# Side-chain swaps in a minibinder against the arginine repressor

The starting design is a 66-residue minibinder that lies against its target, the arginine repressor, mainly through its second and third strands. No binder described here has been made or assayed, and all structures and outcomes are computed.

Target sequence: MRKADRHLLIKQIIEEFPIRTQEDLLTRLGDYQVTATQATISRDIRDLKIVKVPDADGLPRFVLFHGEDDDETKNEEEQRLIRMIEEIVLKVERVHFLTIIGTLPDNAHLFASILDDIKPPHMLSTIAGFDTVIVLSESEEDAKKIELYFKEHLLH

Starting binder: DDDDDDLDIEVYEDKKGKVTVDVWVNDYLYVYDFDNSEEAEKLIEFYLSKYSGFKNIKVEYFKVPQ

The binder's W24 rests against the target's I45, V51, K52 and F62. Binder residues 28 to 33 run across the target's surface, touching the helix bearing R43 and R46 and the helix bearing M84 and E87. The binder's D8 and D33 form salt bridges with the target's K52 and R43, respectively.

## Round 1: D to A at position 33

Judged against the starting design, this variant's predicted hold on the target is looser. D33 pairs with the target's R43 and makes a backbone hydrogen bond to its D106, despite their like charges. The alanine variant has no reliable placement, plausibly because the salt bridge is gone.

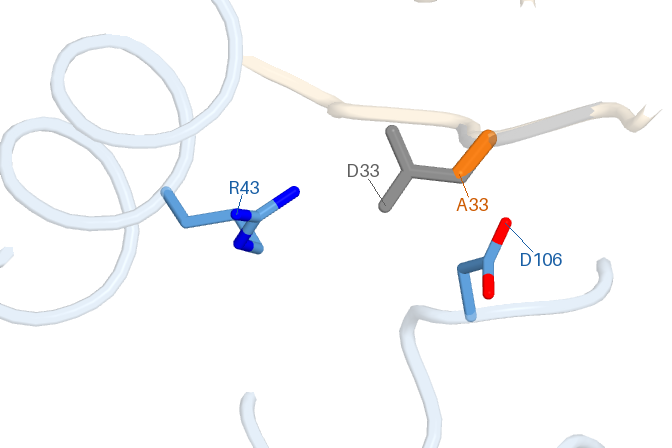
D to A at position 33, overlaid on the earlier pose near R43 and D106, with the old side chain gray, the new one orange and target residues blue. These views use one predicted model apiece and draw its polar contacts as dashes; the discussion ignores those that don't recur across predictions.

## Round 2: Y to K at position 12, Y to R at 32, F to H at 46

In the modelled complex, this variant binds less favorably than the starting design. Y12 lies against the target's Q38, while Y32 and F46 cover its L104. More polar side chains may suit that leucine poorly, but the pose is uncertain and no swap can be singled out.

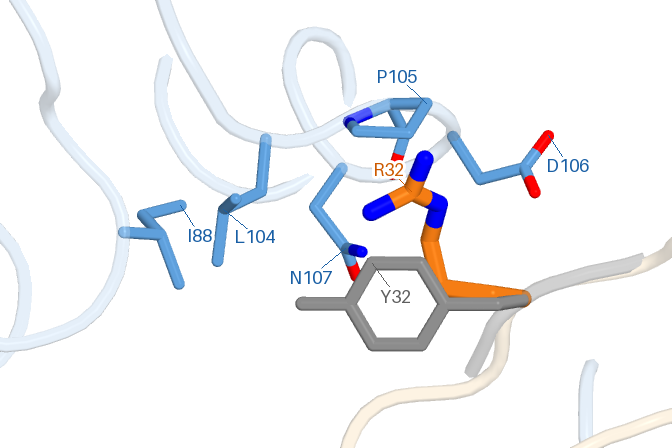
Y to R at position 32, overlaid on the earlier pose near the target's L104, P105 and D106.

## Round 3: W to Y at position 24, Y to Q at 28

This variant is predicted to associate less readily than the starting design. W24 covers the target's hydrophobic patch around I45 and F62, and Y28 touches its V51 and R80. Both replacements offer less nonpolar surface, which may be why no dependable pose emerges.

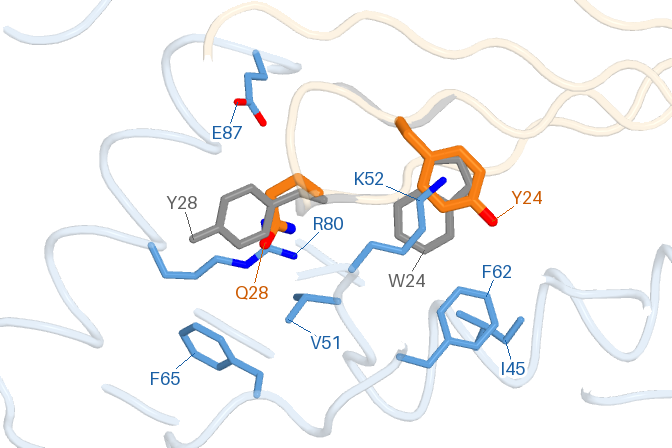
W to Y at position 24 and Y to Q at 28, overlaid on the earlier pose near the target's I45, V51, F62 and R80.

## Round 4: L to A at position 29, D to I at 33

With these swaps in place, the binder is expected to underperform the starting design. Alanine shortens the side chain touching the target's I45, and isoleucine cannot pair with its R43. The variant cannot be placed reliably, and the share owed to each swap is unknown.

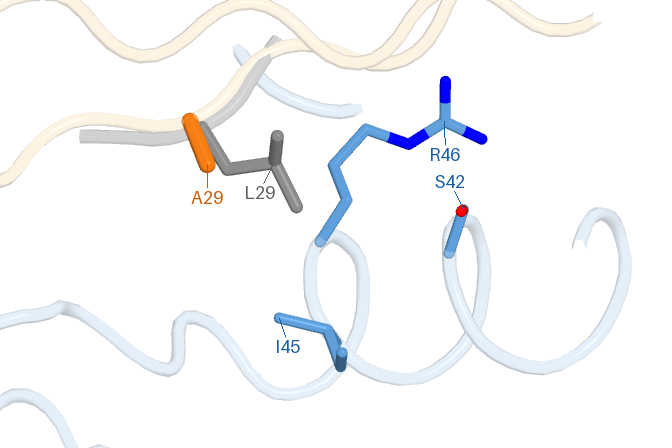
L to A at position 29, overlaid on the earlier pose near the target's S42, I45 and R46.

## Round 5: Y to F at position 30, Y to K at 47

The predicted effect is stronger binding, and both swaps are carried forward. Without the hydroxyl, F30 loses a hydrogen bond to the target's E87 but sits against its R83, M84 and E87. K47 trades contact with the target's L104 for a salt bridge to E87. The lysine may take over the polar role while the ring supplies packing, though neither swap is tried alone.

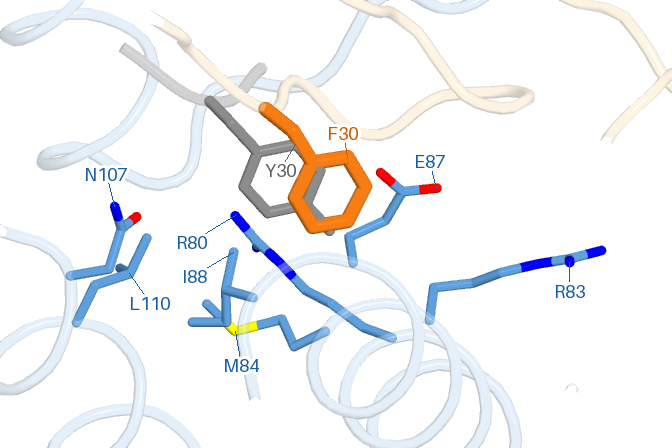
Y to F at position 30 beside the target's R83, M84, E87 and I88.

## Round 6: V to Y at position 31, K to Q at 50

In this variant, the computed hold is much weaker than in the best design so far. V31 nestles against the target's S42 and R46, where tyrosine may not fit. Glutamine also removes the charge that K50 offers the target's E87. The resulting pose is too uncertain to interpret.

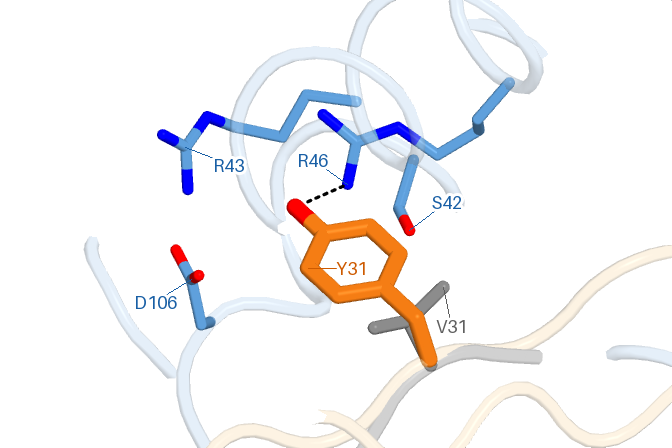
V to Y at position 31 beside the target's S42, R43 and R46.

## Round 7: N to L at position 26, V to M at 64

Judged against the best design so far, the predicted hold is about as firm, and the swaps are not kept. L26 only grazes the target's R83, as asparagine does, and M64 meets its Q38, as valine does. Neither new side chain finds another partner.

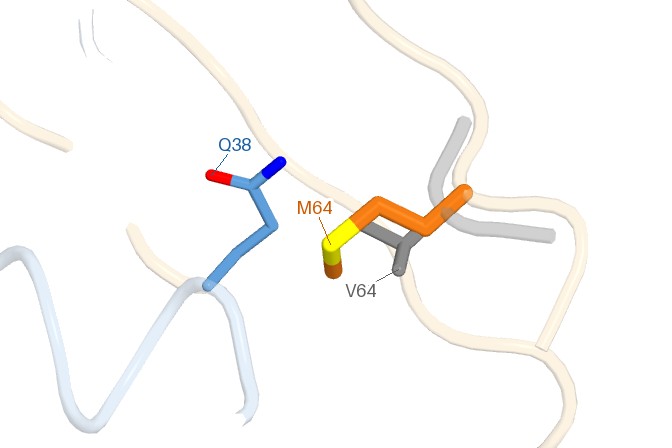
V to M at position 64 beside the target's Q38.

## Round 8: E to Y at position 10, F to A at 30, D to L at 33

In the model, this variant binds far less favorably than the best design so far. The swaps remove the acids that pair with the target's K52 and R43, along with the ring against its M84. Any of these losses could contribute, and no trustworthy pose is found.

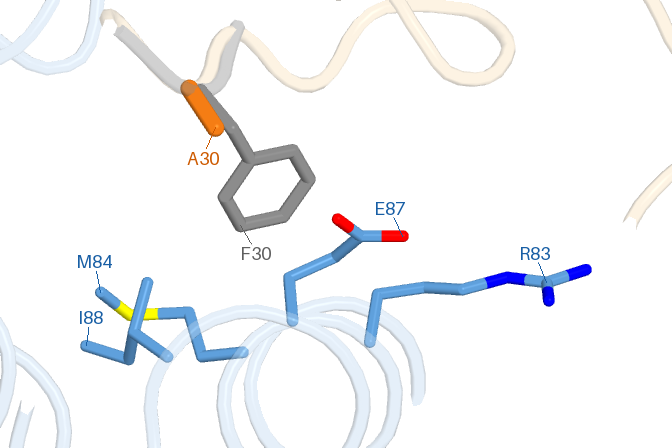
F to A at position 30, overlaid on the earlier pose near the target's R83, M84 and E87.

## Round 9: D to P at position 27

This variant is predicted to associate more readily than the best design so far, and replaces it. P27 keeps the backbone hydrogen bond to the target's K52 and adds contact with its V51, although some contacts around the target's E86 and E87 lapse. Proline restricts the backbone, so it may hold this loop in a shape suited to that bond.

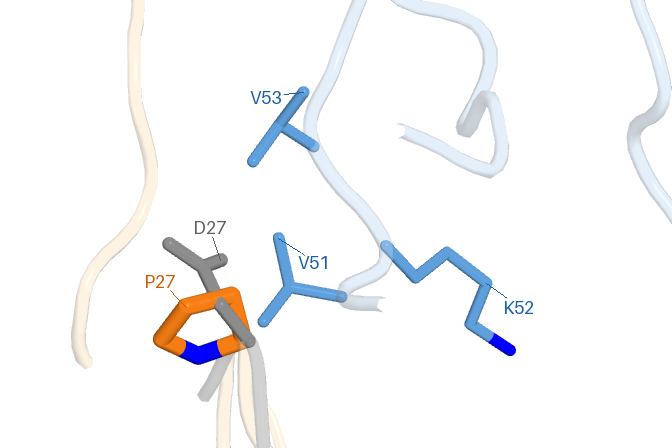
D to P at position 27 beside the target's V51, K52 and V53.

## Round 10: D to E at position 8, Y to F at 12, Y to K at 28

With these swaps, the binder is expected to fall far short of the best design so far. D8 pairs with the target's K52, and Y12 touches its Q22 and Q38. Y28 lies against the target's V51, R80 and R83 and hydrogen-bonds to its E76 backbone. A lysine near those arginines could be repelled, but without a settled pose the cause stays open.

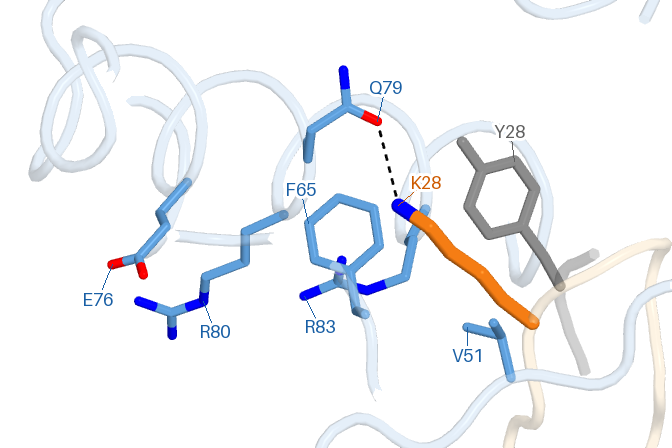
Y to K at position 28 beside the target's V51, E76, R80 and R83.

## Round 11: L to F at position 43

Binding is predicted to get weaker than in the best design so far. Neither side chain keeps contact with the target, yet D8 and P27 lose their bonds to the target's K52, and Y28 moves from its V51 toward M84. The larger ring may disturb the binder's own packing and shift the interface indirectly.

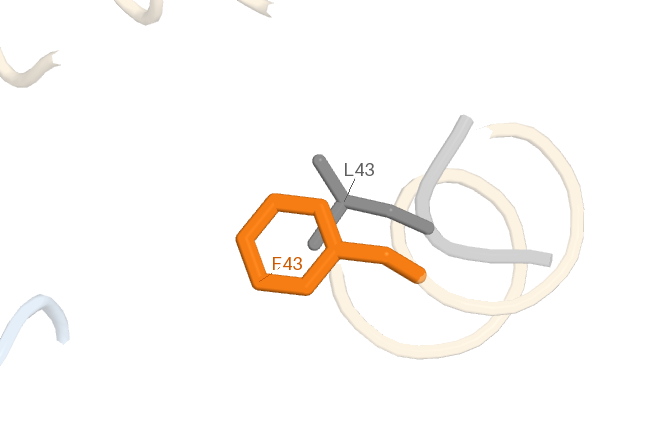
L to F at position 43, with no target residue near enough to be drawn.

## Round 12: L to E at position 29, V to R at 31, K to L at 47

In this variant, the modelled hold is much weaker than in the best design so far. L29 and V31 lie against the target's S42, I45 and R46, where charged replacements may be costly to bury. Leucine at 47 also cannot pair with the target's E87. No clear pose remains to separate these effects.

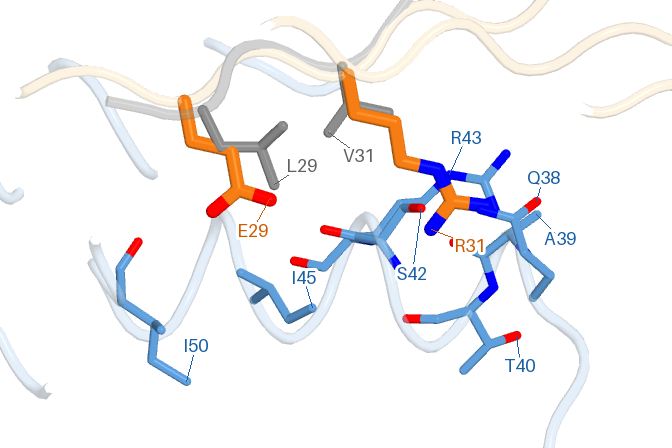
L to E at position 29 and V to R at 31, overlaid on the earlier pose near the target's S42, R43 and I45.

## Round 13: P to M at position 27, Y to F at 28, K to L at 47

Compared with the best design so far, the predicted hold is far looser. M27 keeps the backbone bond to the target's K52 and reaches its R80 and R83. However, F28 cannot hydrogen-bond to the target's E76, and L47 loses the salt bridge to its E87. The new packing apparently fails to compensate.

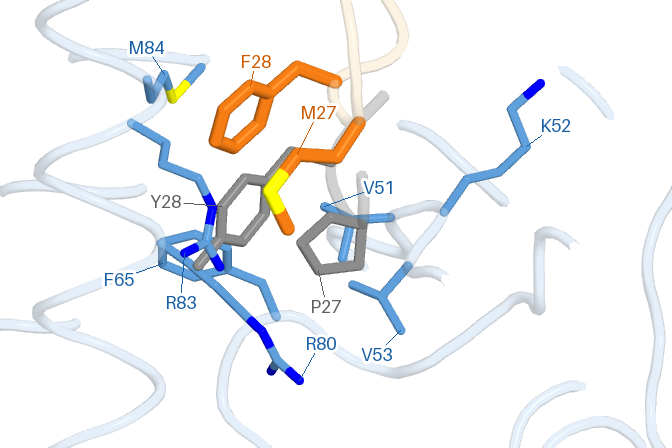
P to M at position 27 and Y to F at 28 beside the target's V51, K52, R83 and M84.

## Round 14: D to K at position 8, F to M at 30

In the computed complex, this variant binds much less favorably than the best design so far. K8 puts a like charge beside the target's K52, replacing a salt bridge. M30 gives up the ring's packing around the target's M84 and only brushes its I88 and N107. Both changes look harmful, and P27 also loses its backbone bond.

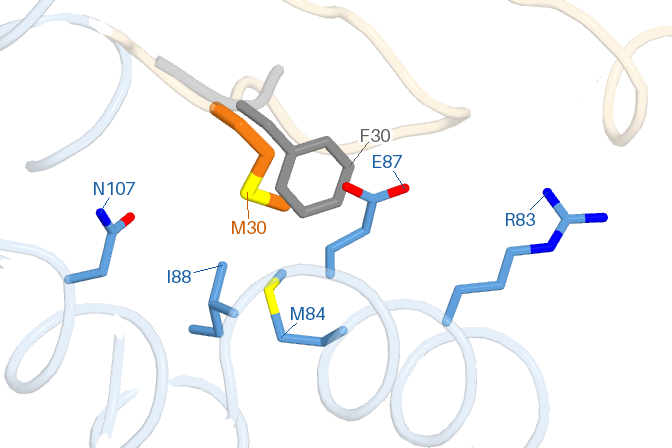
F to M at position 30 beside the target's M84, I88 and N107.

## Round 15: D to Y at position 3, D to Y at 4, L to F at 29

This variant is expected to associate more readily than the best design so far, and all three swaps are kept. Where D3 has no lasting contact, Y3 lies against the target's K52, P54 and P60 and hydrogen-bonds to the K52 backbone. Position 4 stays unengaged. F29 retains the target's I45 and R46 and adds S42. The added aromatic surface may outweigh the loss of E10's salt bridge to the target's K52, though no swap is isolated.

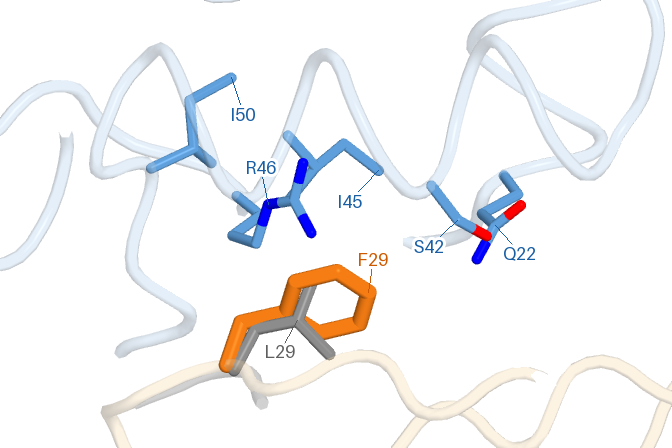
L to F at position 29 beside the target's S42, I45 and R46.

## Round 16: P to I at position 27, V to F at 31

With these swaps in place, the binder is predicted to underperform the best design so far by a wide margin. Isoleucine removes proline's constraint on the loop bonded to the target's K52. Phenylalanine may crowd the target's S42 and R46, as tyrosine may in round 6. The variant's position on the target is unresolved.

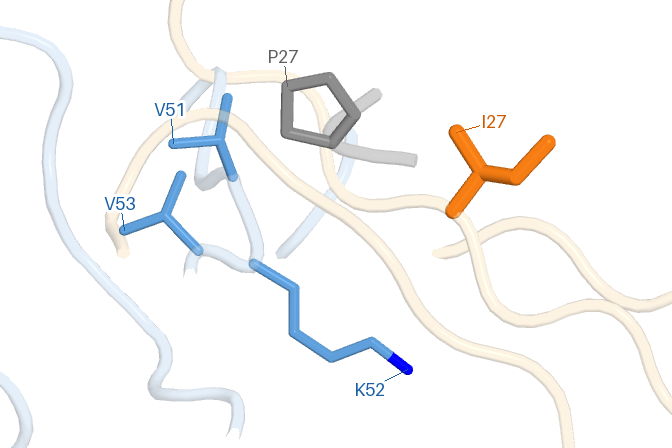
P to I at position 27, overlaid on the earlier pose near the target's V51, K52 and V53.

## Round 17: T to L at position 20, S to K at 49, K to R at 63

Predicted binding is about level with the best design so far, which stands. L20 settles against the target's A39, which threonine only skims, while positions 49 and 63 make no steady contact before or after. The extra packing seems too modest to matter.

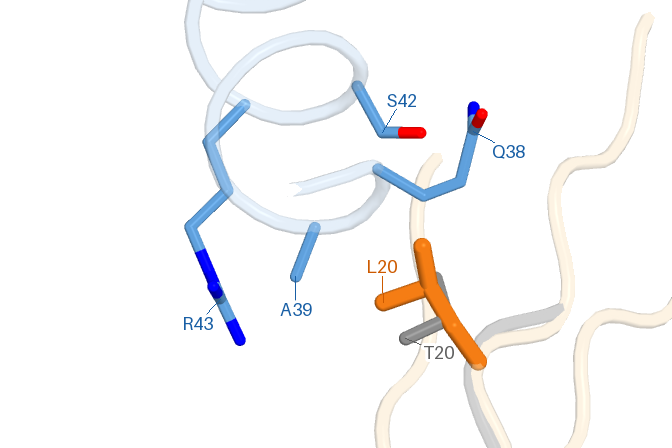
T to L at position 20 beside the target's Q38, A39 and S42.

## Round 18: T to M at position 20, P to M at 27, Y to F at 28

In this variant, the computed hold is weaker than in the best design so far. The binder shifts, with M20 touching the target's A39, M27 reaching its E87, and F28 moving toward its M84 and I88 without the bond to E76. Y3 and D8 both let go of the target's K52, which may account for the decline.

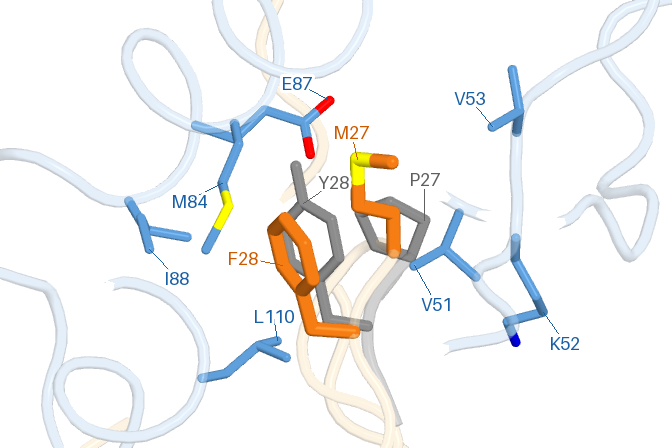
P to M at position 27 and Y to F at 28 near the target's V51, M84 and E87, with the old binder overlaid on the new pose.

## Round 19: E to K at position 38

Judged against the best design so far, this variant's predicted hold is far looser. The binder's E38 sits in its helix without steady target contact, and the lysine variant has no reliable pose. The contacts do not explain this result.

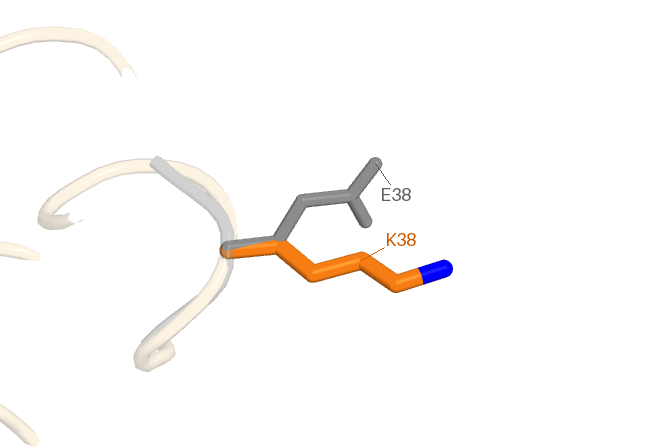
E to K at position 38, overlaid on the earlier pose, with no target residue near enough to be drawn.

## The final design

The best design overall comes from round 15 and carries Y3, Y4, P27, F29, F30 and K47. It is predicted to bind far better than the starting design, with a confidently modelled interface.

Final binder: DDYYDDLDIEVYEDKKGKVTVDVWVNPYFFVYDFDNSEEAEKLIEFKLSKYSGFKNIKVEYFKVPQ

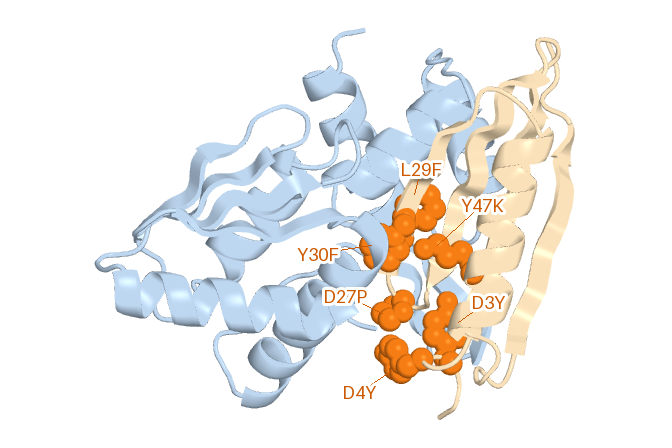
The final complex, with the target pale blue, the binder pale orange and side chains that differ from the start as orange spheres.

## What the target wants from a binder

The predictions favor an aromatic core: W24 on the target's I45, V51 and F62, Y28 reaching its R80 and E76, F29 against its I45 and R46, and F30 against its M84. They also favor proline at binder position 27, compact valine at 31, and tyrosine at 3 against the target's P54 and P60. Around this core, the favored charges complement the target, with D8 facing its K52, D33 facing its R43, and K47 and K50 facing its E87.

The predictions argue against removing those charges, shrinking the core rings, or putting a bulky residue at binder position 31, although most of this evidence comes from combined swaps. Single swaps point to keeping P27 and D33, and to avoiding phenylalanine at 43 and lysine at 38, even though those two binder positions make no steady contact with the target.